# A nanobody against a STAS domain-containing protein

The target is a STAS domain-containing protein from the Terrabacteria group.

Target sequence: MNTTVDLSTPGVPVVALDGELDASNYRALIALGQQLYADGARRLVLDMSALSYMASSGIVALHSLALVFGGHEPPDPEAGWQAIHEVSTDVAQGGPVDHLRLVSPGPAVARTLERTGLTGMLPVFESREAALAG

Starting nanobody, numbered sequentially along the chain: QVQLQESGGGLVQAGGSLRLSCAASGSSFIVLEMGWYRQAPGKLRELVAAITLFGITKYADSVKGRFTISRDNAKNTVYLQMNSLKAEDTAVYYCNADAKKEYDEDEYWGQGTQVTVSS

Here is the predicted structure of the unmutated complex.
């Protein structure tokens, strides 16, 4: 998976995901989000328009990014599959959030987001412009 | 491999209550959606209730207001609280789960548990 970071909008980085989000790269995405937060960002936009597939570890990454940008500690990424079970444990703490915004997930990724219930918790936008406007 | 274990069925009087539970076990998986279907003799299997990983619920119209689905993600367990039971609720109740591994997603079914509502 290739990632690009657009910092044109002050305080709101846009991270574009190109390819497949899976166990080989999900930790790097979490680390990128942690670095962006440490650098002062308080809202993250994920452009998923070129994301062709999202594995179960991608669900961990999205949940962890929501926690990071909410000012919380994410699950330990070194726990491997145990981190995935920890995401399942922390779900009851979730509510609607606005500090992680998703853009243009394709049909397969959108189905996964719906079946997890993430579409009810993380706002999904049709474009970067829409995600940055509010 | 994911396995589903149901419990909590039985015989109950009309107007009574039962609580079903279903635990998913296995390794290296996330359960996306869990729920309950039921099948009465001579009828098609129908959705009763389902709940997503992050807690979004859906219910059949025939059970809204009487049944409540909930989920304990630490235990990978779903519960169905069934109140104000009617004779029409008599059926075999099947646990259903969609589980996602890293590169694989499959649907799983329990063996079923009988719920019988007597008048």
């Amino acid at each position: 998976m290739n990632t690009t970071v657009d910092l044109s909008t002050p305080g709101v980085p846009v991270v574009a995901l190109d390819g497949e989000l899976d166990a080989s790269n999900y930790r790097a995405l979490i680390a990128l989000g942690q670095q962006l937060y440490a650098d002062g960002a308080r809202r993250l936009v994920l452009d998923m328009s070129a994301l062709s597939y999202m594995a179960s570890s991608g669900i961990v990454a999205l949940h962890s990014l929501a926690l990071v940008f909410g000012g919380h500690e994410p699950p330990d990424p070194e726990a491997g599959w145990q981190a995935i079970h920890e995401v399942s444990t922390d779900v009851a703490q979730g509510g609607p959030v606005d500090h992680l915004r998703l853009v243009s997930p394709g049909p397969a990724v959108a189905r996964t987001l719906e079946r997890t219930g993430l579409t009810g918790m993380l706002p999904v936008f049709e474009s970067r412009e829409a995600a940055l406007a509010g | 491999q994911v396995q589903l274990q149901e419990s909590g069925g039985g015989l109950v009087q009309a107007g009574g209550s039962l609580r079903l539970s279903c635990a998913a076990s296995g390794s290296s998986f996330i359960v996306l959606e869990m729920g309950w279907y039921r099948q009465a003799p001579g009828k098609l299997r129908e959705l009763v209730a389902a709940i997503t990983l992050f807690g979004i619920t859906k219910y059949a119209d025939s059970v809204k207001g009487r049944f409540t689905i909930s989920r304990d993600n630490a235990k990978n367990t779903v519960y169905l609280q069934m109140n104000s039971l009617k004779a029409e609720d008599t059926a075999v109740y099947y646990c259903n789960a969609d589980a996602k591994k890293e590169y694989d997603e499959d649907e799983y079914w329990g063996q079923g548990t009988q719920v019988t509502v007597s008048s």

All structures and changes in binding described here are computed predictions, and none has been checked by experiment.

## CDR2 and CDR3

Step 1 makes L53T, F54M and E102Y in the nanobody. In CDR2, L53 rests against target S88 and T116, while F54 sits among target I59, H63, V91, T116, L118 and M121. In CDR3, E102 hydrogen-bonds to target A23, S56 and S57. The combination is predicted to be severely damaging, and no reliable binding pose emerges. Lost hydrophobic packing, lost hydrogen bonds or both could be responsible.

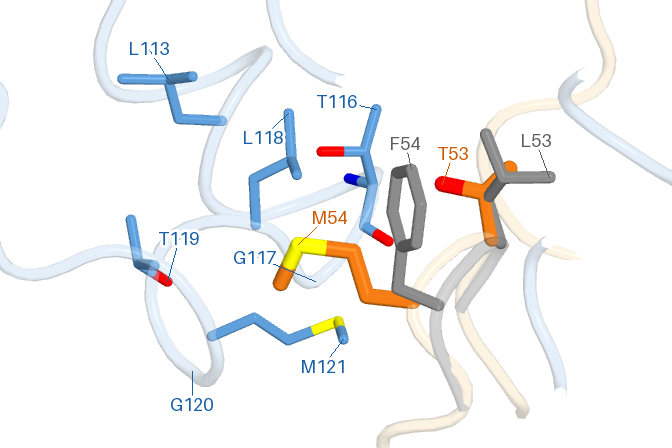
F54M and L53T overlaid on the earlier pose near target T116, L118 and M121, with old side chains gray, new ones orange and target residues blue. In every panel, a dashed line is a polar contact in that particular model; the description keeps to bonds found in a majority of the models.

Step 2 combines D98M and Y103N in CDR3. D98 forms a salt bridge with target R115, and Y103 only grazes target D22 and Y53. The variant ranks lower than the starting design, and its placement on the target is uncertain. It gives up both a charge pair and an aromatic ring, and either might matter.

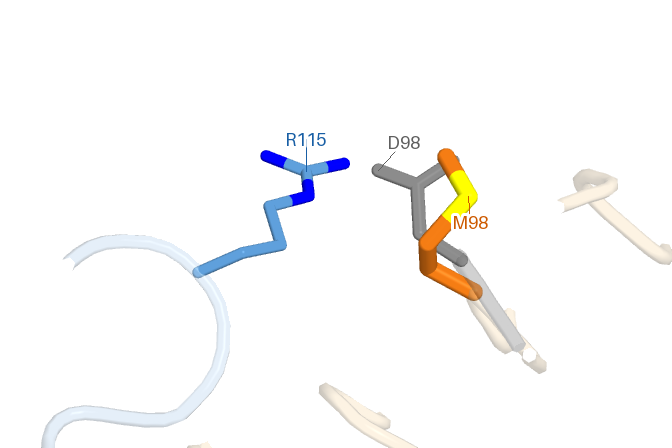
D98M beside target R115.

Step 3 replaces the same salt-bridging aspartate through D98L and adds S28G in CDR1, where the serine leans on target W81. The pair is predicted to be tolerated, ranking about level with the starting design, which is kept. L98 packs against R115, and G28 hardly reaches W81. The salt bridge therefore looks dispensable, which suggests that its loss alone does not explain step 2.

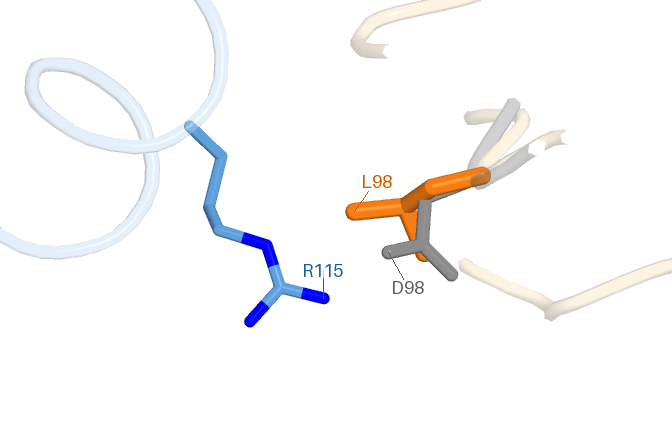
D98L beside target R115.

## The surface around target R115 and T116

Step 4 introduces L32M, F54Y and D98G. L32 in CDR1 lies against target R115, F54 occupies the largely hydrophobic patch beside target H63, and D98 pairs with R115. Together the mutations are predicted to be advantageous, and all three carry forward into the best design so far.

M32 now touches target T116 as well as R115. Y54 keeps its backbone hydrogen bond to T116 and its packing on L118 and M121, and adds a hydrogen bond to H63. Tyrosine plausibly suits a greasy patch with a polar rim. G98 has little contact with R115, but nanobody E107 forms a salt bridge there instead. No single mutation can be credited with the gain.

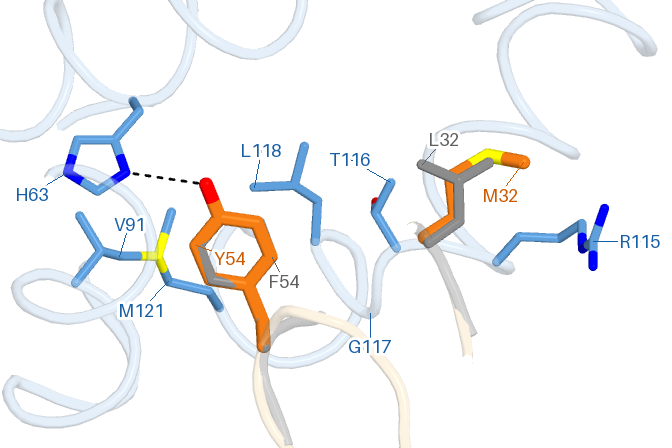
F54Y and L32M with target H63, R115, T116, L118 and M121.

Step 5 tries I30W, L53E and K100E. I30 in CDR1 nestles against target S56, I59 and I84, L53 against target S88 and T116, and K100 in CDR3 hydrogen-bonds to target Y53. This variant ranks far lower than the best design so far and has no dependable pose. Tryptophan may be too large for its site, and the two glutamates put negative charge where a hydrophobic and a positive side chain had been.

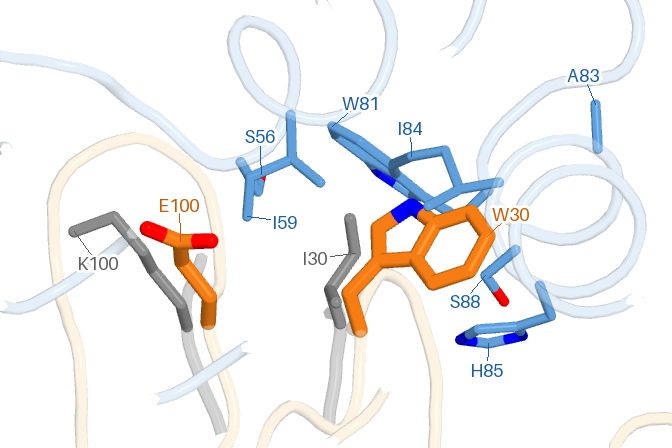
K100E and I30W placed on the earlier pose, with target S56, I59, W81 and I84.

Step 6 brings S28L, E33Y and L53Y. S28 just brushes target W81, E33 in CDR1 makes a salt bridge with target R115, and L53 contacts target S88 and T116. The prediction is one of heavy damage, with no convincing complex. Removing a partner of R115 is one possible cause, and crowding by a ring at position 53 is another.

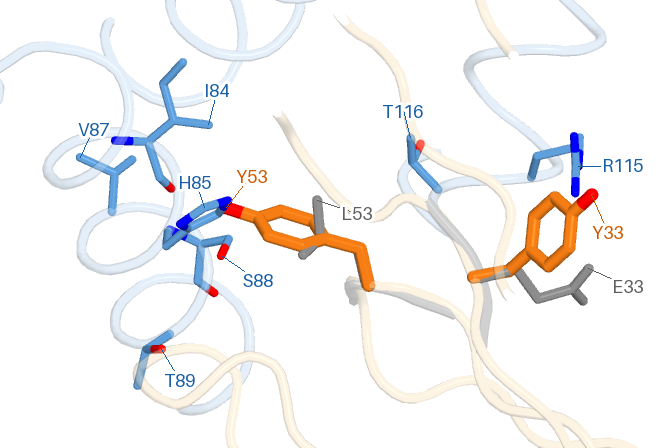
L53Y and E33Y superimposed on the earlier pose near target S88, R115 and T116.

Step 7 consists of S28F, M32Q and I56Y. S28 is at the fringe of target W81, M32 covers target R115 and T116, and the nanobody's I56 in CDR2 lies on target G117. The result ranks much lower, and the model cannot place it with confidence. Glutamine is about as long as methionine but polar, so it may pack less well, though the two added rings could also interfere.

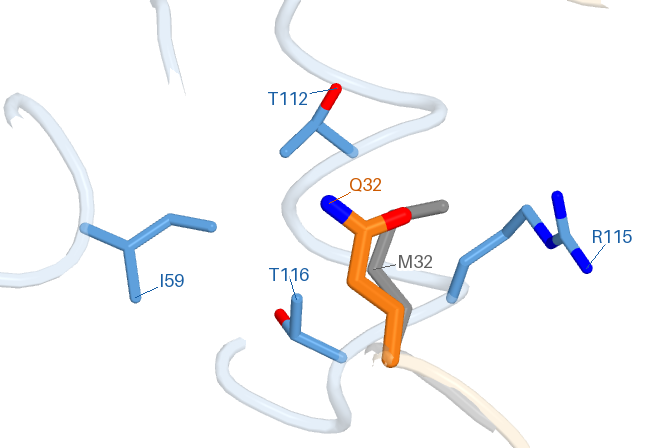
M32Q on the earlier pose, with target I59, T112, R115 and T116.

## The patches at target H63 and S56

Step 8 pairs Y54N with E102S. Y54 spans the patch from target H63 to M121, and E102 hydrogen-bonds to target A23, S56 and S57. These mutations are predicted to be very damaging, leaving the pose unresolved. Asparagine probably cannot cover the hydrophobic surface, and serine lacks glutamate's reach and charge.

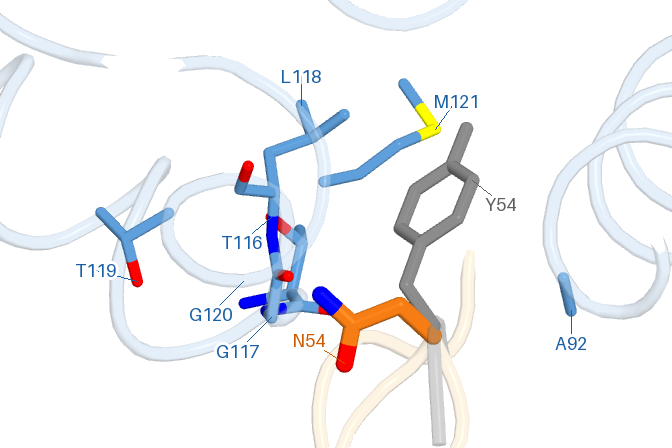
Y54N laid over the earlier pose near target T116, G117, L118 and M121.

Step 9 makes F29Y and Y103F. F29 in CDR1 lightly touches target W81 and H85, while Y103 packs on target D22 and hydrogen-bonds to it. The exchange is predicted to be tolerated but brings no clear gain, so it is not adopted. Y29 stays peripheral. F103 loses the bond to D22, but its backbone bonds to target Y53, and the backbone of nanobody V31 bonds to target H85. The hydroxyl at position 103 seems optional here, perhaps because other contacts compensate.

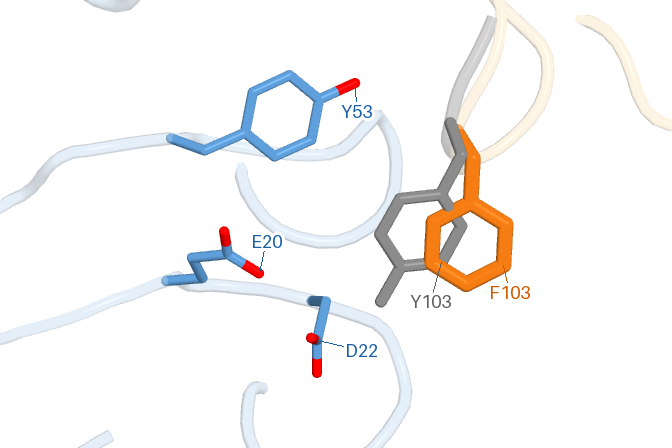
Y103F with target E20, D22 and Y53.

Step 10 uses F29Y again, this time with K101R in CDR3. F29 has only glancing contact with target W81 and H85, and K101 shares a backbone hydrogen bond with target S56. This variant ranks higher and becomes the best design so far, with both mutations retained.

R101 keeps that bond and adds a second from its backbone to S56. Y29 still makes little contact, and the bond from V31 to target H85 reappears. Since the new bonds use the nanobody's backbone, the benefit may lie in how the loops sit. Comparison with step 9 points toward K101R, but does not isolate it.

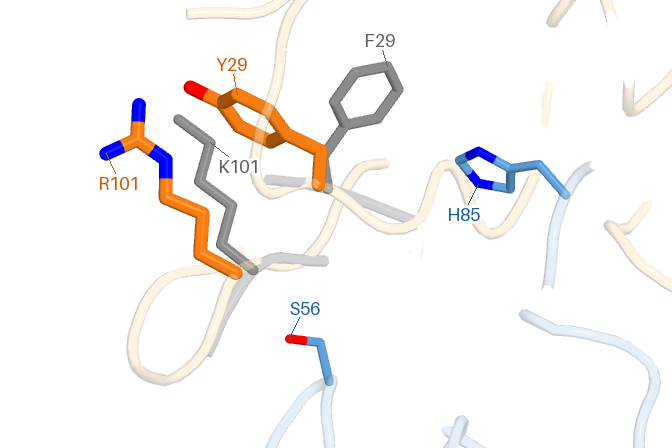
K101R and F29Y with target S56 and H85.

## Contacts with target R115 and T116

Step 11 tests Y54K and E107A. Y54 contacts target H63, T116, L118 and M121, and E107 in CDR3 is salt-bridged to target R115. The design falls far down the ranking and yields no credible pose. Lysine would bring a charge into a mostly nonpolar patch, while alanine cannot pair with arginine.

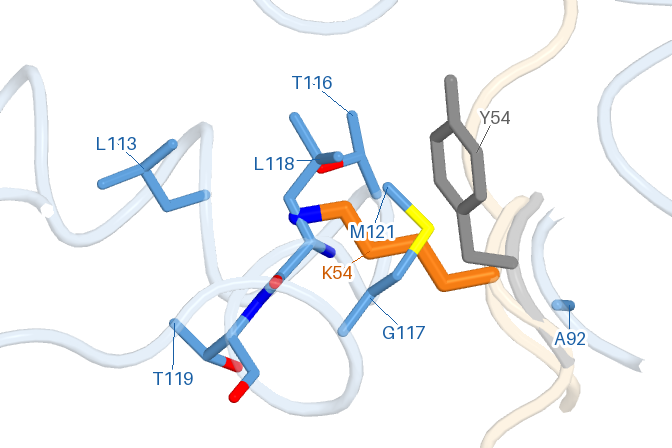
Y54K overlaid on the earlier pose near target T116, L118 and M121.

Step 12 joins M32Q to E107S. Both original residues engage target R115, M32 by packing and E107 by charge. Severe damage is predicted, and the binding geometry is again uncertain. Weakening two contacts with the same arginine is a plausible cause, although their separate costs are unknown.

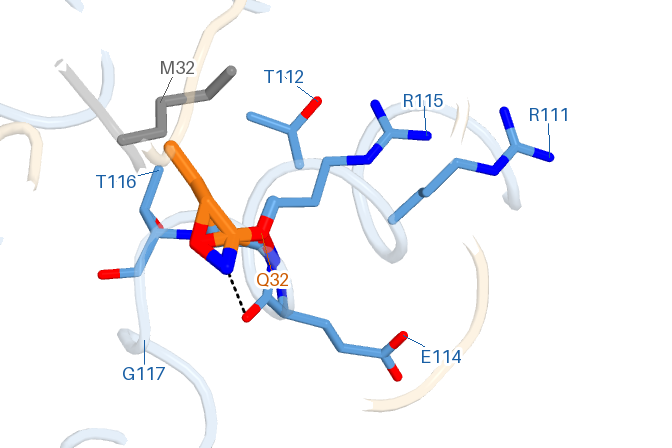
M32Q with target T112, R115 and T116.

## The CDR2 edge and the loop at target A23

Step 13 applies T52I, L53F and E102A. T52 in CDR2 hydrogen-bonds to the backbone of target T116, L53 packs on target S88 and T116, and E102 bonds to target A23, S56 and S57. The variant ranks far lower, with no trustworthy pose. Isoleucine and alanine side chains cannot make hydrogen bonds, and phenylalanine may fit poorly in leucine's place.

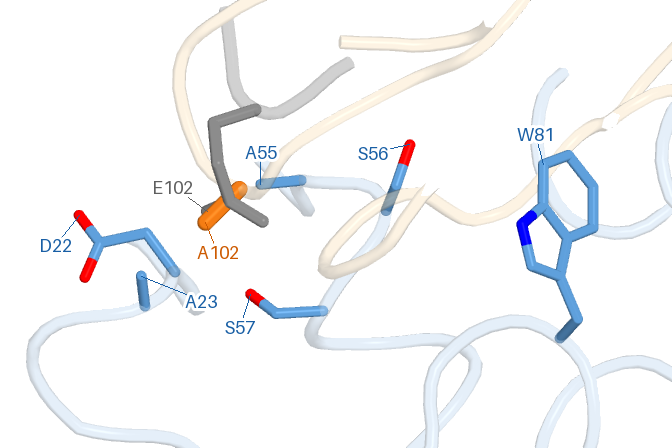
E102A with target A23, A55, S56, S57 and W81.

Step 14 combines V31F and E102G. V31 in CDR1 meets target H85 through its backbone, and E102 holds its polar contacts around target S56 and S57. This pair is predicted to be strongly damaging, and no clear pose is found. Glycine removes the carboxylate and may loosen the loop. All four replacements of E102 have now fared badly, which suggests that it matters, though each had other mutations alongside.

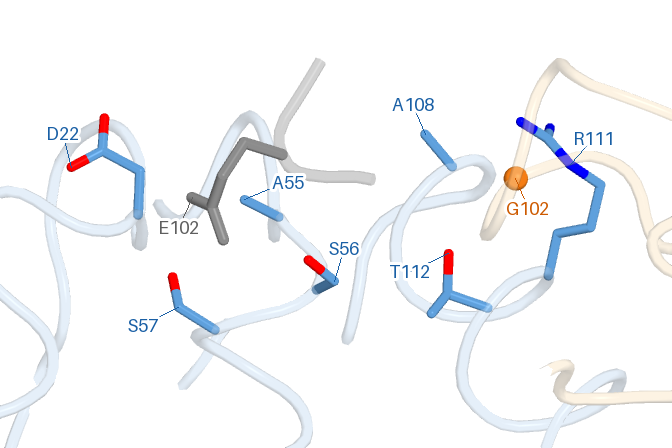
E102G placed on the earlier pose near target D22, A55, S56 and S57.

## CDR3 and CDR1 beside target R115

Step 15 makes D104Y and E107D in CDR3. D104 scarcely touches target Y53, and E107 pairs with target R115. The mutations are predicted to be advantageous, and both enter the best design so far.

D107 preserves the salt bridge with a shorter side chain, while Y104 has no persistent target contact. Nearby, nanobody Y103 gains a hydrogen bond to target E20, K100 shifts its packing from target T112 to Y53, and E102 trades some of its hydrogen bonds. The mutated residues' own contacts do not explain the gain, which may come from CDR3 settling differently.

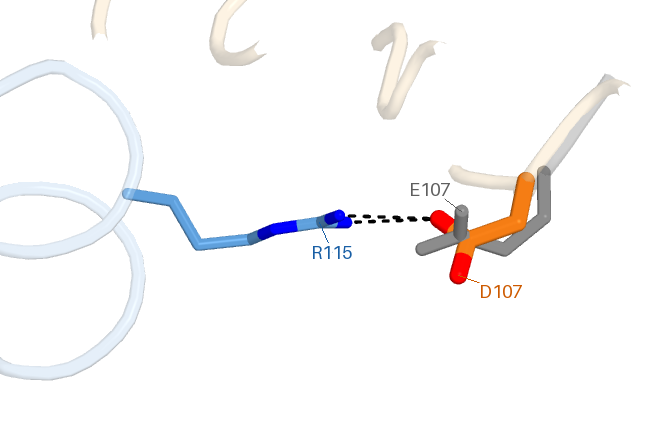
E107D beside target R115.

Step 16 introduces S27F and M32Y in CDR1. S27 skims target W81, and M32 lies against target R115 and T116. The variant ranks much lower. F27 finds no lasting contact, while Y32 keeps the packing and adds a hydrogen bond to R115. However, nanobody E33 loses its salt bridge to R115, L53 its packing on target T116, and K100 its packing on target Y53. The larger ring may gain one bond at the expense of its neighbors, though S27F could contribute.

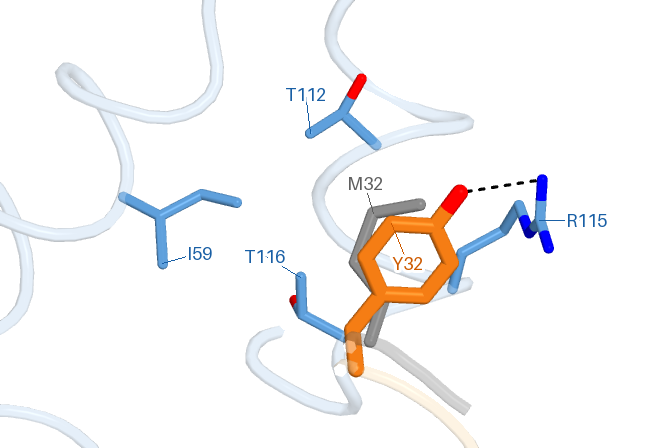
M32Y with target I59, T112, R115 and T116.

## The final design

The best design overall comes from step 15 and carries F29Y, L32M, F54Y, D98G, K101R, D104Y and E107D. It ranks far higher than the starting nanobody, and its interface is predicted with confidence.

Final sequence: QVQLQESGGGLVQAGGSLRLSCAASGSSYIVMEMGWYRQAPGKLRELVAAITLYGITKYADSVKGRFTISRDNAKNTVYLQMNSLKAEDTAVYYCNAGAKREYYEDDYWGQGTQVTVSS

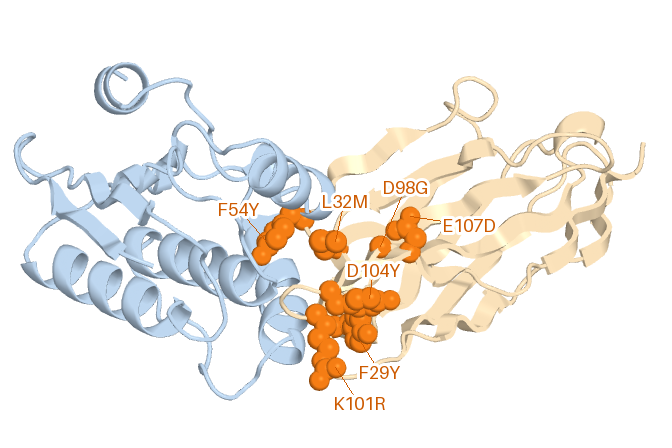
The whole final complex, with the target pale blue, the nanobody pale orange and the side chains that differ from the start as orange spheres.

## What the predictions favor

Because the mutations came in groups, the preferences at individual positions are inferences. In CDR2, the predictions favor threonine at 52, leucine at 53 and an aromatic ring at 54, all gripping target T116 and its surroundings. Tyrosine at 54 can both cover target L118 and M121 and bond to H63.

Around target R115, they favor a flexible nonpolar residue such as methionine at 32, with acidic residues at 33, 105 and 107. Position 98 does not need a charge. Across the rest of the site, they favor isoleucine at 30 against target I59 and I84, lysine at 100 and an aromatic residue at 103 beside target Y53, and glutamate at 102 by target S56 and S57. Arginine at 101 accompanies a predicted gain.

The changes to avoid are replacing L53 or E102, removing the ring at 54, putting glutamine or tyrosine at 32, and neutralizing 33 or 107. Added bulk in CDR1 also calls for caution, since large new side chains at 27, 28, 30 and 31 appear only in designs predicted to bind much worse.